User: I'd like to understand one patch of Cas2, a CRISPR-associated protein from Alphaproteobacteria. A nanobody covers a surface there that mixes greasy side chains with acidic and basic ones. These are the starting sequences.

Target, Cas2: MAYFMINYDLEKSKDYQKLITELERLGAAKAALSSWFVELDNTTSEVRDHLSGFVDDDDILIVTAFITKPRYTRMKTPGHNWLNDRFN

Starting nanobody: QVQLVESGGGLVQAGGSLRLACIASGRIFSTYAIAWFRQAPGKEREFVAAIRWSDGRTYYGESVKGRFTISRDNAKNTVYLQMNRLKPEDTAVYFCAALYLIPSPSRWLRSADFWGQGTQVTVSS

Predicted starting complex, target first:
């Protein structure tokens, strides 16, 4: 299993609900308005390729694999809990 | 966009063997794994085994570890489930399913995107 942070760039006129619904289906945890954590047994490219089907061709989507616990000042509760459940 | 067809079910005596096949067609490279699930009468559907298309990594449910073997034949777009040392509690309808991504095992039932129609396996004592 690998850990990924998923980031996208929200524009006020865009609807990212398709991406959000897919992230929730995969068990992702919201860390910020446009940042999520997810645990998958896939490569970074496989995650990007799949999730790219849930945004438009001109949308920003960033998939980052990580191993060490991210440091932060503030985080949405689901993301905070997600990290604490997996890092000690 | 992915169609899945199971075959190979039937009646077998306890201790016997069966081999199930799941034939995938359509847009199969949009999926990364094929999984087998089973559902016994009056029970919830449970995970049996899964295999990743790219490298053949396998995953097994605790109740079937050491008895069942999942394999793939990429030339035929087919995934096999070899079931050995069958027990009456293995009696169920067996379904294959395709997954886009591979989340934690606890989510695989909820994460399956395409399902076959199922094949009956009956193990007599």

How does the binder sit on that surface, and how far can we trust the picture?

Reply: Structures and binding outcomes here are all computed; none of them is a laboratory measurement. Residues are numbered sequentially along each chain.

The nanobody's CDR3 does most of the covering. Its Leu101 lies among the target's Leu26, Leu40, Asn42, Val47 and His50, with Tyr100 against His50 and Pro103 against Leu40. Ile102 pairs backbone to backbone with the target's Asp41. Arg107 hydrogen-bonds to the backbone of Glu24 and Arg25, and Asp113 forms a salt bridge with Arg25. From CDR2, Arg52 and Arg57 form salt bridges with Asp41, and Tyr59 hydrogen-bonds to it. In CDR1, Tyr32 rests on Glu46.

User: Step 1 is R57K, in CDR2. What happens?

Reply: The mutation scores above the starting design, so Lys57 is carried forward in the current lead. Arg57 made a salt bridge with the target's Asp41, and Lys57 makes one too. Both side chains are positively charged, which suits an acidic partner, but the contacts don't show why lysine comes out ahead.

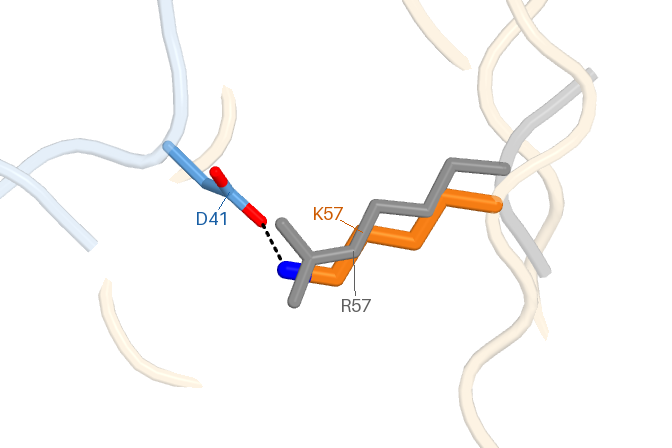
Close-up of R57K, with the old side chain in gray, the new one in orange and the target's Asp41 in blue. Here and below, any dashes link polar atoms that lie close in one sampled model; the text follows the consensus of the predictions, so the two can differ.

User: Step 2 changes two CDR3 residues together, L101T and S104T. How does the pair do?

Reply: Predicted affinity falls sharply, and the current lead stays as it was. Thr101 still touches the target's Leu26, Leu40 and His50 but loses Asn42 and Val47. Thr104, meanwhile, rests more fully on Met1 and Glu39 than Ser104 did. A likely reason for the drop is that threonine is smaller and more polar than leucine, a poor match for a greasy site, though the pair alone can't separate the two mutations.

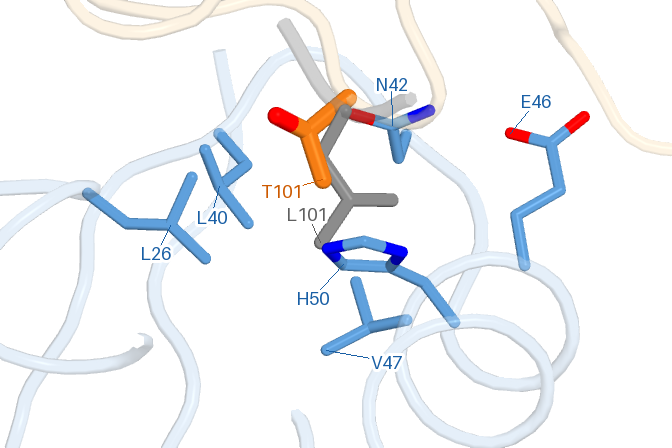
Close-up of L101T, with the target's Leu26, Leu40, Asn42, Glu46, Val47 and His50.

User: Step 3 is L101V alone. Does a greasy but shorter side chain work there?

Reply: It scores below the current lead, which is kept. Val101 retains Leu26, Leu40 and His50 on the target and loses Asn42 and Val47, the same pattern as threonine. Valine is nonpolar, so its smaller size is the likelier problem: it probably fills the site less well.

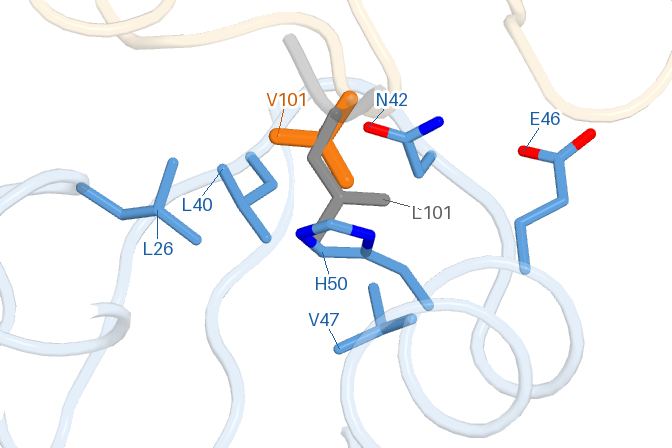
Close-up of L101V, with the target's Leu26, Leu40, Asn42, Glu46, Val47 and His50.

User: Step 4 is R110K, late in CDR3. Any effect?

Reply: Essentially none, and the mutation is not adopted. Arg110 only grazes the target's Arg25, and Lys110 does the same. With the positive charge preserved and so little contact at stake, a neutral result is unsurprising.

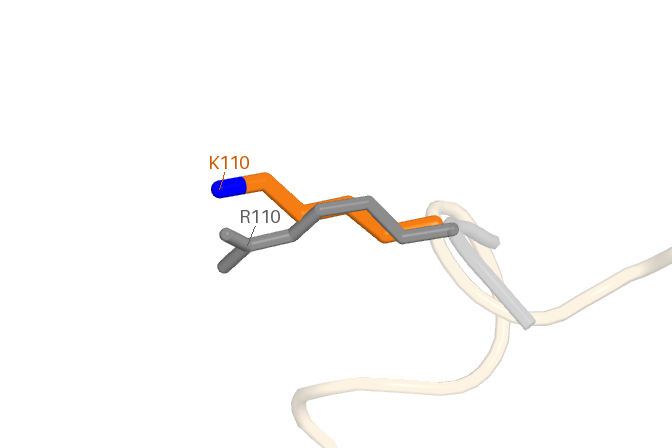
Close-up of R110K; no target residue is close enough to be drawn.

User: Step 5 pairs Y59K in CDR2 with L101F in CDR3. What do the predictions say?

Reply: A large predicted loss, so neither mutation is kept. Tyr59 had hydrogen-bonded to the target's Asp41, and Leu101 had filled its greasy site. For the double mutant the model settles on no reliable pose, so the new contacts can't be read. Phenylalanine's bulkier ring may fit poorly where leucine sat, but the blame can't be divided between the two.

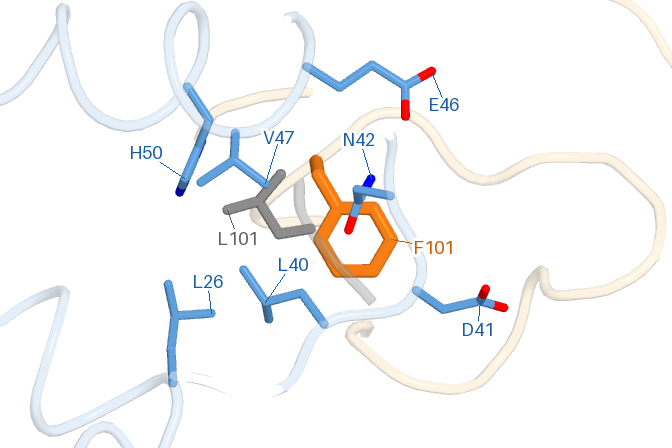
Close-up of L101F, with the target's Leu26, Leu40, Asp41, Asn42, Glu46, Val47 and His50.

User: Step 6 is A112W, near the end of CDR3. How does it fare?

Reply: It scores far below the current lead, which doesn't change. Ala112 lightly touched the target's Arg25; with Trp112, the predicted placement is too uncertain to interpret. The likeliest reason is size, since tryptophan is very much larger than alanine.

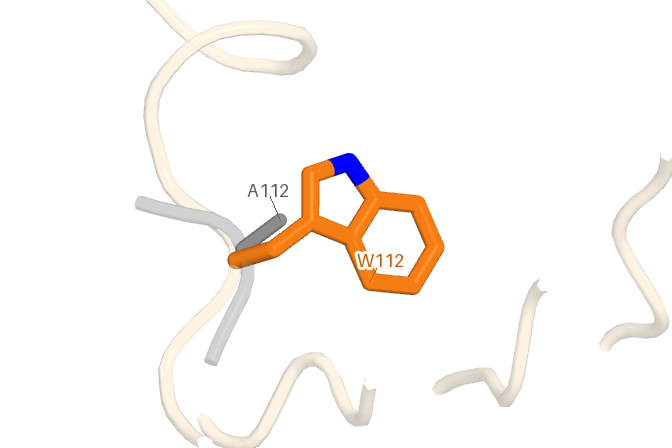
Close-up of A112W; no target residue is close enough to be drawn.

User: Step 7 returns to position 101 with L101S. What is the outcome?

Reply: Predicted affinity falls a long way, and Leu101 stays. Its contacts with the target's Leu26, Leu40, Asn42, Val47 and His50 have no dependable replacement, because the variant's pose is unreliable. Serine is small and polar, so it probably offers this greasy site too little.

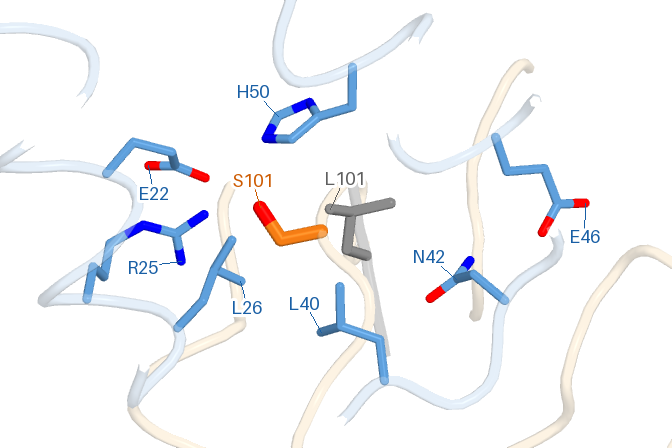
Close-up of L101S, the variant laid onto the earlier design's pose, with the target's Glu22, Arg25, Leu26, Leu40, Asn42, Glu46 and His50.

User: Step 8 is T31S, in CDR1. Does such a small change register?

Reply: Yes, as a predicted gain, and Ser31 joins Lys57 in the current lead. Thr31 had no lasting contact with the target. Ser31 hydrogen-bonds to Asn42 through its backbone and rests against Glu46, while neighboring Ser30 gains a hydrogen bond to Glu46. Tyr32 gives up its own packing on Glu46. Serine's smaller side chain may let this loop sit closer, which would fit the new contacts.

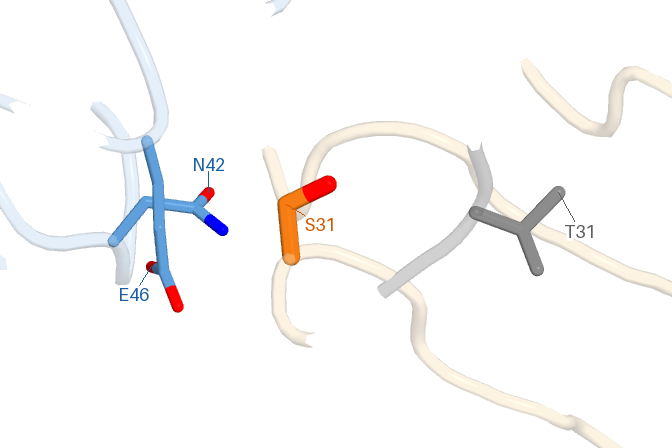
Close-up of T31S, the old binder laid onto the new pose, with the target's Asn42 and Glu46.

User: Step 9 is L101I. Isoleucine is as greasy as leucine, so is it an even trade?

Reply: No, it scores far below the current lead, and Leu101 remains. Yet Ile101 keeps the target's Leu26, Leu40, Asn42 and His50 and even adds Val47. The losses are elsewhere: Ser30 and Ser31 drop their hydrogen bonds to Glu46 and Asn42, and Pro103 leaves Leu40. Arg110 does gain a backbone hydrogen bond to Arg25. Perhaps isoleucine's different shape disturbs the surrounding fit, since greasiness is unchanged.

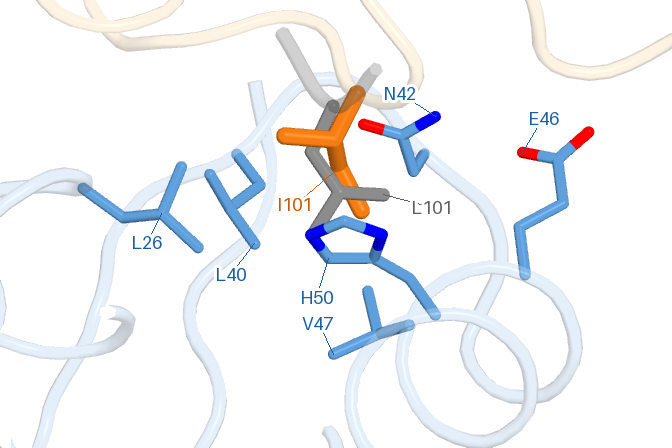
Close-up of L101I, with the target's Leu26, Leu40, Asn42, Glu46, Val47 and His50.

User: Step 10 combines R52H in CDR2 with P103Y in CDR3. What comes of it?

Reply: A heavy predicted loss, with both mutations set aside. Arg52 had formed a salt bridge with the target's Asp41 and hydrogen-bonded to its backbone, and Pro103 had packed on Leu40. No trustworthy pose emerges for the double mutant. Histidine is usually a weaker positive charge than arginine, which may matter opposite Asp41, but the share owed to P103Y is unknown.

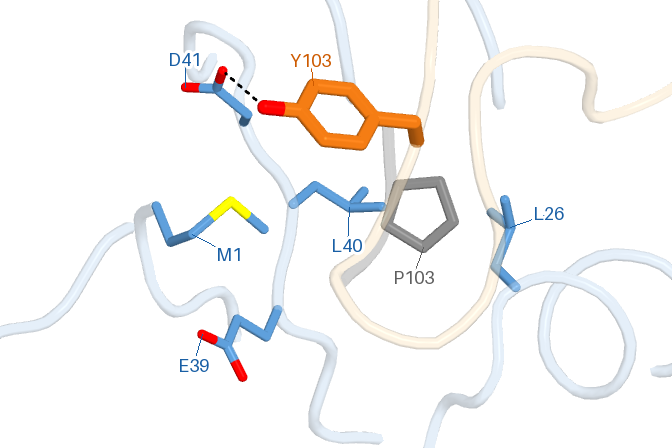
Close-up of P103Y, with the target's Met1, Leu26, Glu39, Leu40 and Asp41.

User: Step 11 is R110T. Does removing the charge there matter?

Reply: Hardly at all: it scores level with the current lead, which stays in place. Arg110's faint touch on the target's Arg25 disappears with Thr110. That contact was probably too slight to count for much.

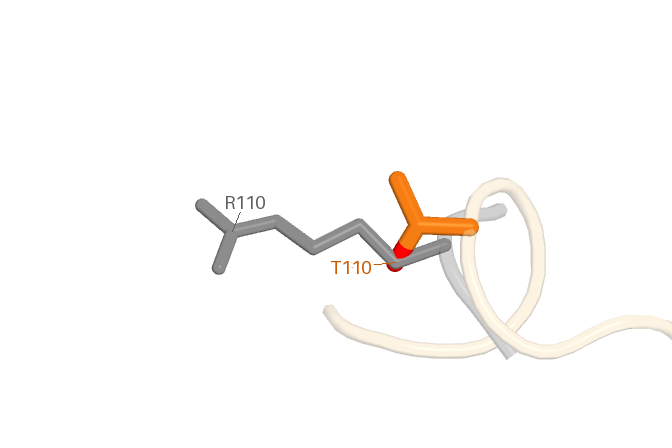
Close-up of R110T; no target residue is close enough to be drawn.

User: Step 12 joins Y59F in CDR2 to D113E in CDR3. Both look conservative; are they?

Reply: Not together. Predicted affinity drops steeply, and the current lead is retained. Phe59 loses the hydrogen bond to the target's Asp41, as expected without tyrosine's hydroxyl. Glu113 keeps the salt bridge with Arg25 and packs on it, while staying close to the like-charged Glu22, as Asp113 was. Hydrogen bonds from Ser30, Ser31 and Ser104 to the target also vanish. The pair doesn't reveal which mutation costs more.

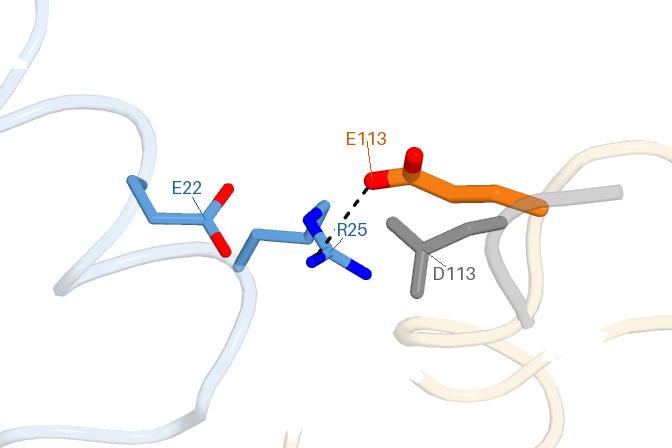
Close-up of D113E, with the target's Glu22 and Arg25.

User: Step 13 is Y100K together with R110K, both in CDR3. What now?

Reply: The pair scores above the current lead, and both lysines are carried forward with Ser31 and Lys57. Lys100 packs on the target's His50 just as Tyr100 did, and Lys110 still only skims Arg25. R110K alone was neutral in an earlier lead, so Y100K probably supplies most of the gain, though the contacts don't explain how.

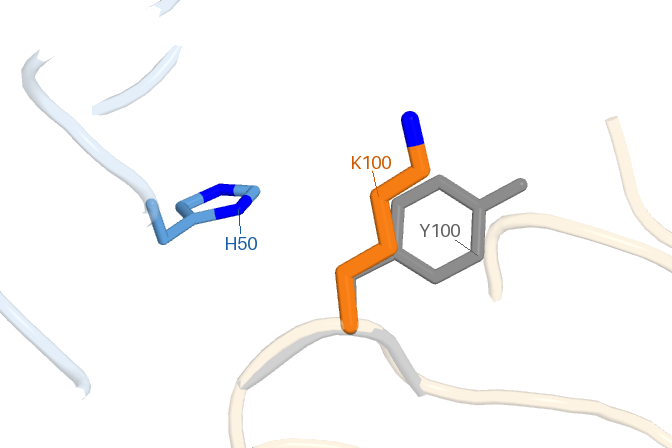
Close-up of Y100K, with the target's His50.

User: Step 14 is A112V. How does this modest enlargement do?

Reply: It makes no real difference, and Ala112 stays. Val112 brushes the target's Arg25 as alanine did, although Arg107 no longer packs on Leu26. Valine is far smaller than tryptophan, which may be why the site tolerates it.

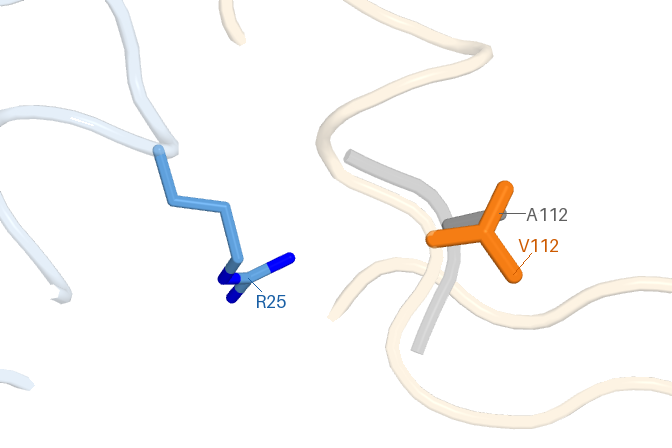
Close-up of A112V, with the target's Arg25.

User: Step 15 is W53L, in CDR2. What does it do?

Reply: It brings a predicted loss, so Trp53 is kept. Neither Trp53 nor Leu53 has a steady contact with the target, but the hydrogen bonds from Ser30 to Glu46 and from Ser31 to Asn42 are gone. The large aromatic ring may support the binder's own loops, an indirect role.

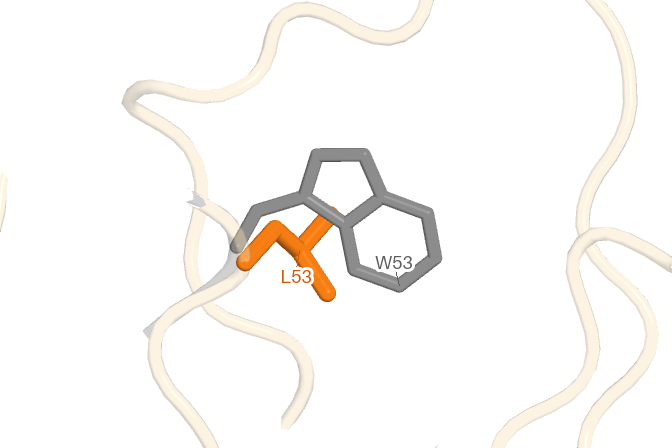
Close-up of W53L; no target residue is close enough to be drawn.

User: Step 16 is S104G, in CDR3. Is the side chain needed?

Reply: Apparently not: the score is about equal, and the current lead keeps Ser104. Ser104 lightly touched the target's Met1 and Glu39, whereas Gly104 pairs backbone to backbone with Glu39. Lys110 also gains a backbone hydrogen bond to Arg25, but Ser30 loses Glu46 and Pro103 loses Leu40. These gains and losses may roughly cancel.

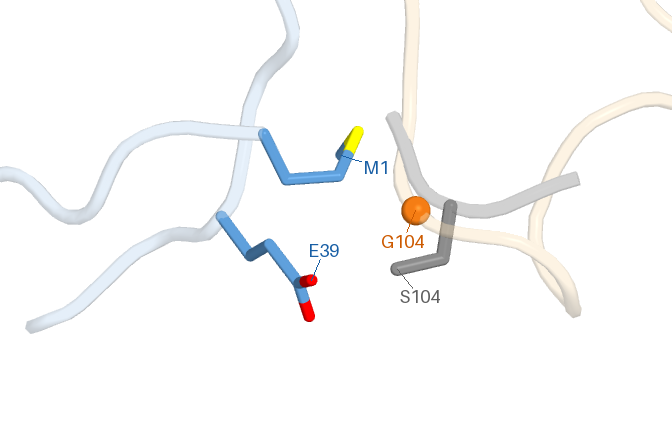
Close-up of S104G, with the target's Met1 and Glu39.

User: Step 17 is S106A, also in CDR3. Any change?

Reply: None to speak of, and the mutation is not taken up. Neither Ser106 nor Ala106 holds a steady contact with the target, so losing a small polar group there probably costs little.

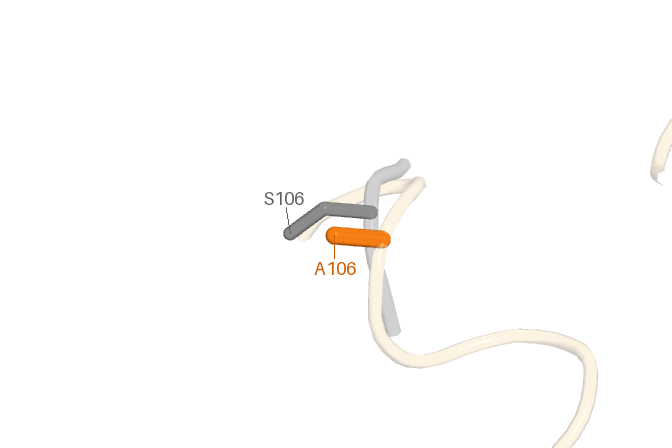
Close-up of S106A; no target residue is close enough to be drawn.

User: Which design stands at the end, and what does this target want from a binder?

Reply: The best design is the lead from step 13, carrying T31S, R57K, Y100K and R110K. It scores far above the starting design.

Final nanobody: QVQLVESGGGLVQAGGSLRLACIASGRIFSSYAIAWFRQAPGKEREFVAAIRWSDGKTYYGESVKGRFTISRDNAKNTVYLQMNRLKPEDTAVYFCAALKLIPSPSRWLKSADFWGQGTQVTVSS

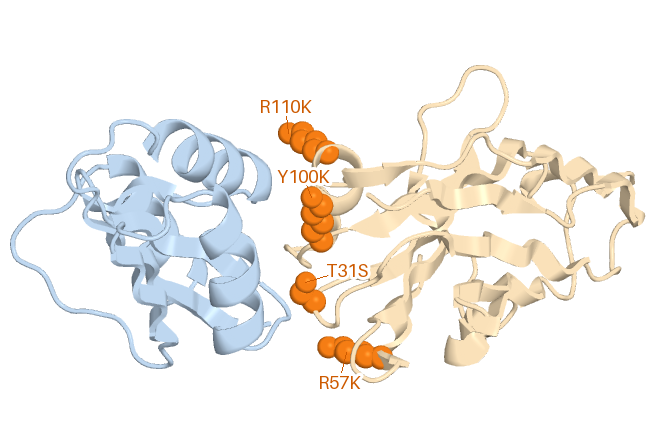
The whole final complex, with the target in pale blue, the binder in pale orange and the side chains that differ from the start as orange spheres.

The predictions most clearly favor leucine at binder position 101, against the target's Leu26, Leu40, Asn42 and His50. Valine, isoleucine and serine each lose there on their own, and threonine and phenylalanine lose in pairs. Matching greasiness is not enough; size and shape seem to count too.

Facing the target's Asp41, they favor positive charge: lysine at 57, and probably arginine at 52, whose only replacement was tested in a pair. Tyr59 looks worth keeping for its hydrogen bond to Asp41, with the same caution. Asp113 suits the positively charged Arg25, but D113E was never tested alone.

Serine at 31 helps CDR1 reach Asn42 and Glu46, and lysine at 100 appears to suit the spot beside His50. Trp53 merits keeping despite having no steady target contact. At 112, alanine or valine is tolerated, while tryptophan is best avoided. Positions 104, 106 and 110 accept the small changes tried singly, so they offer freedom more than predicted affinity.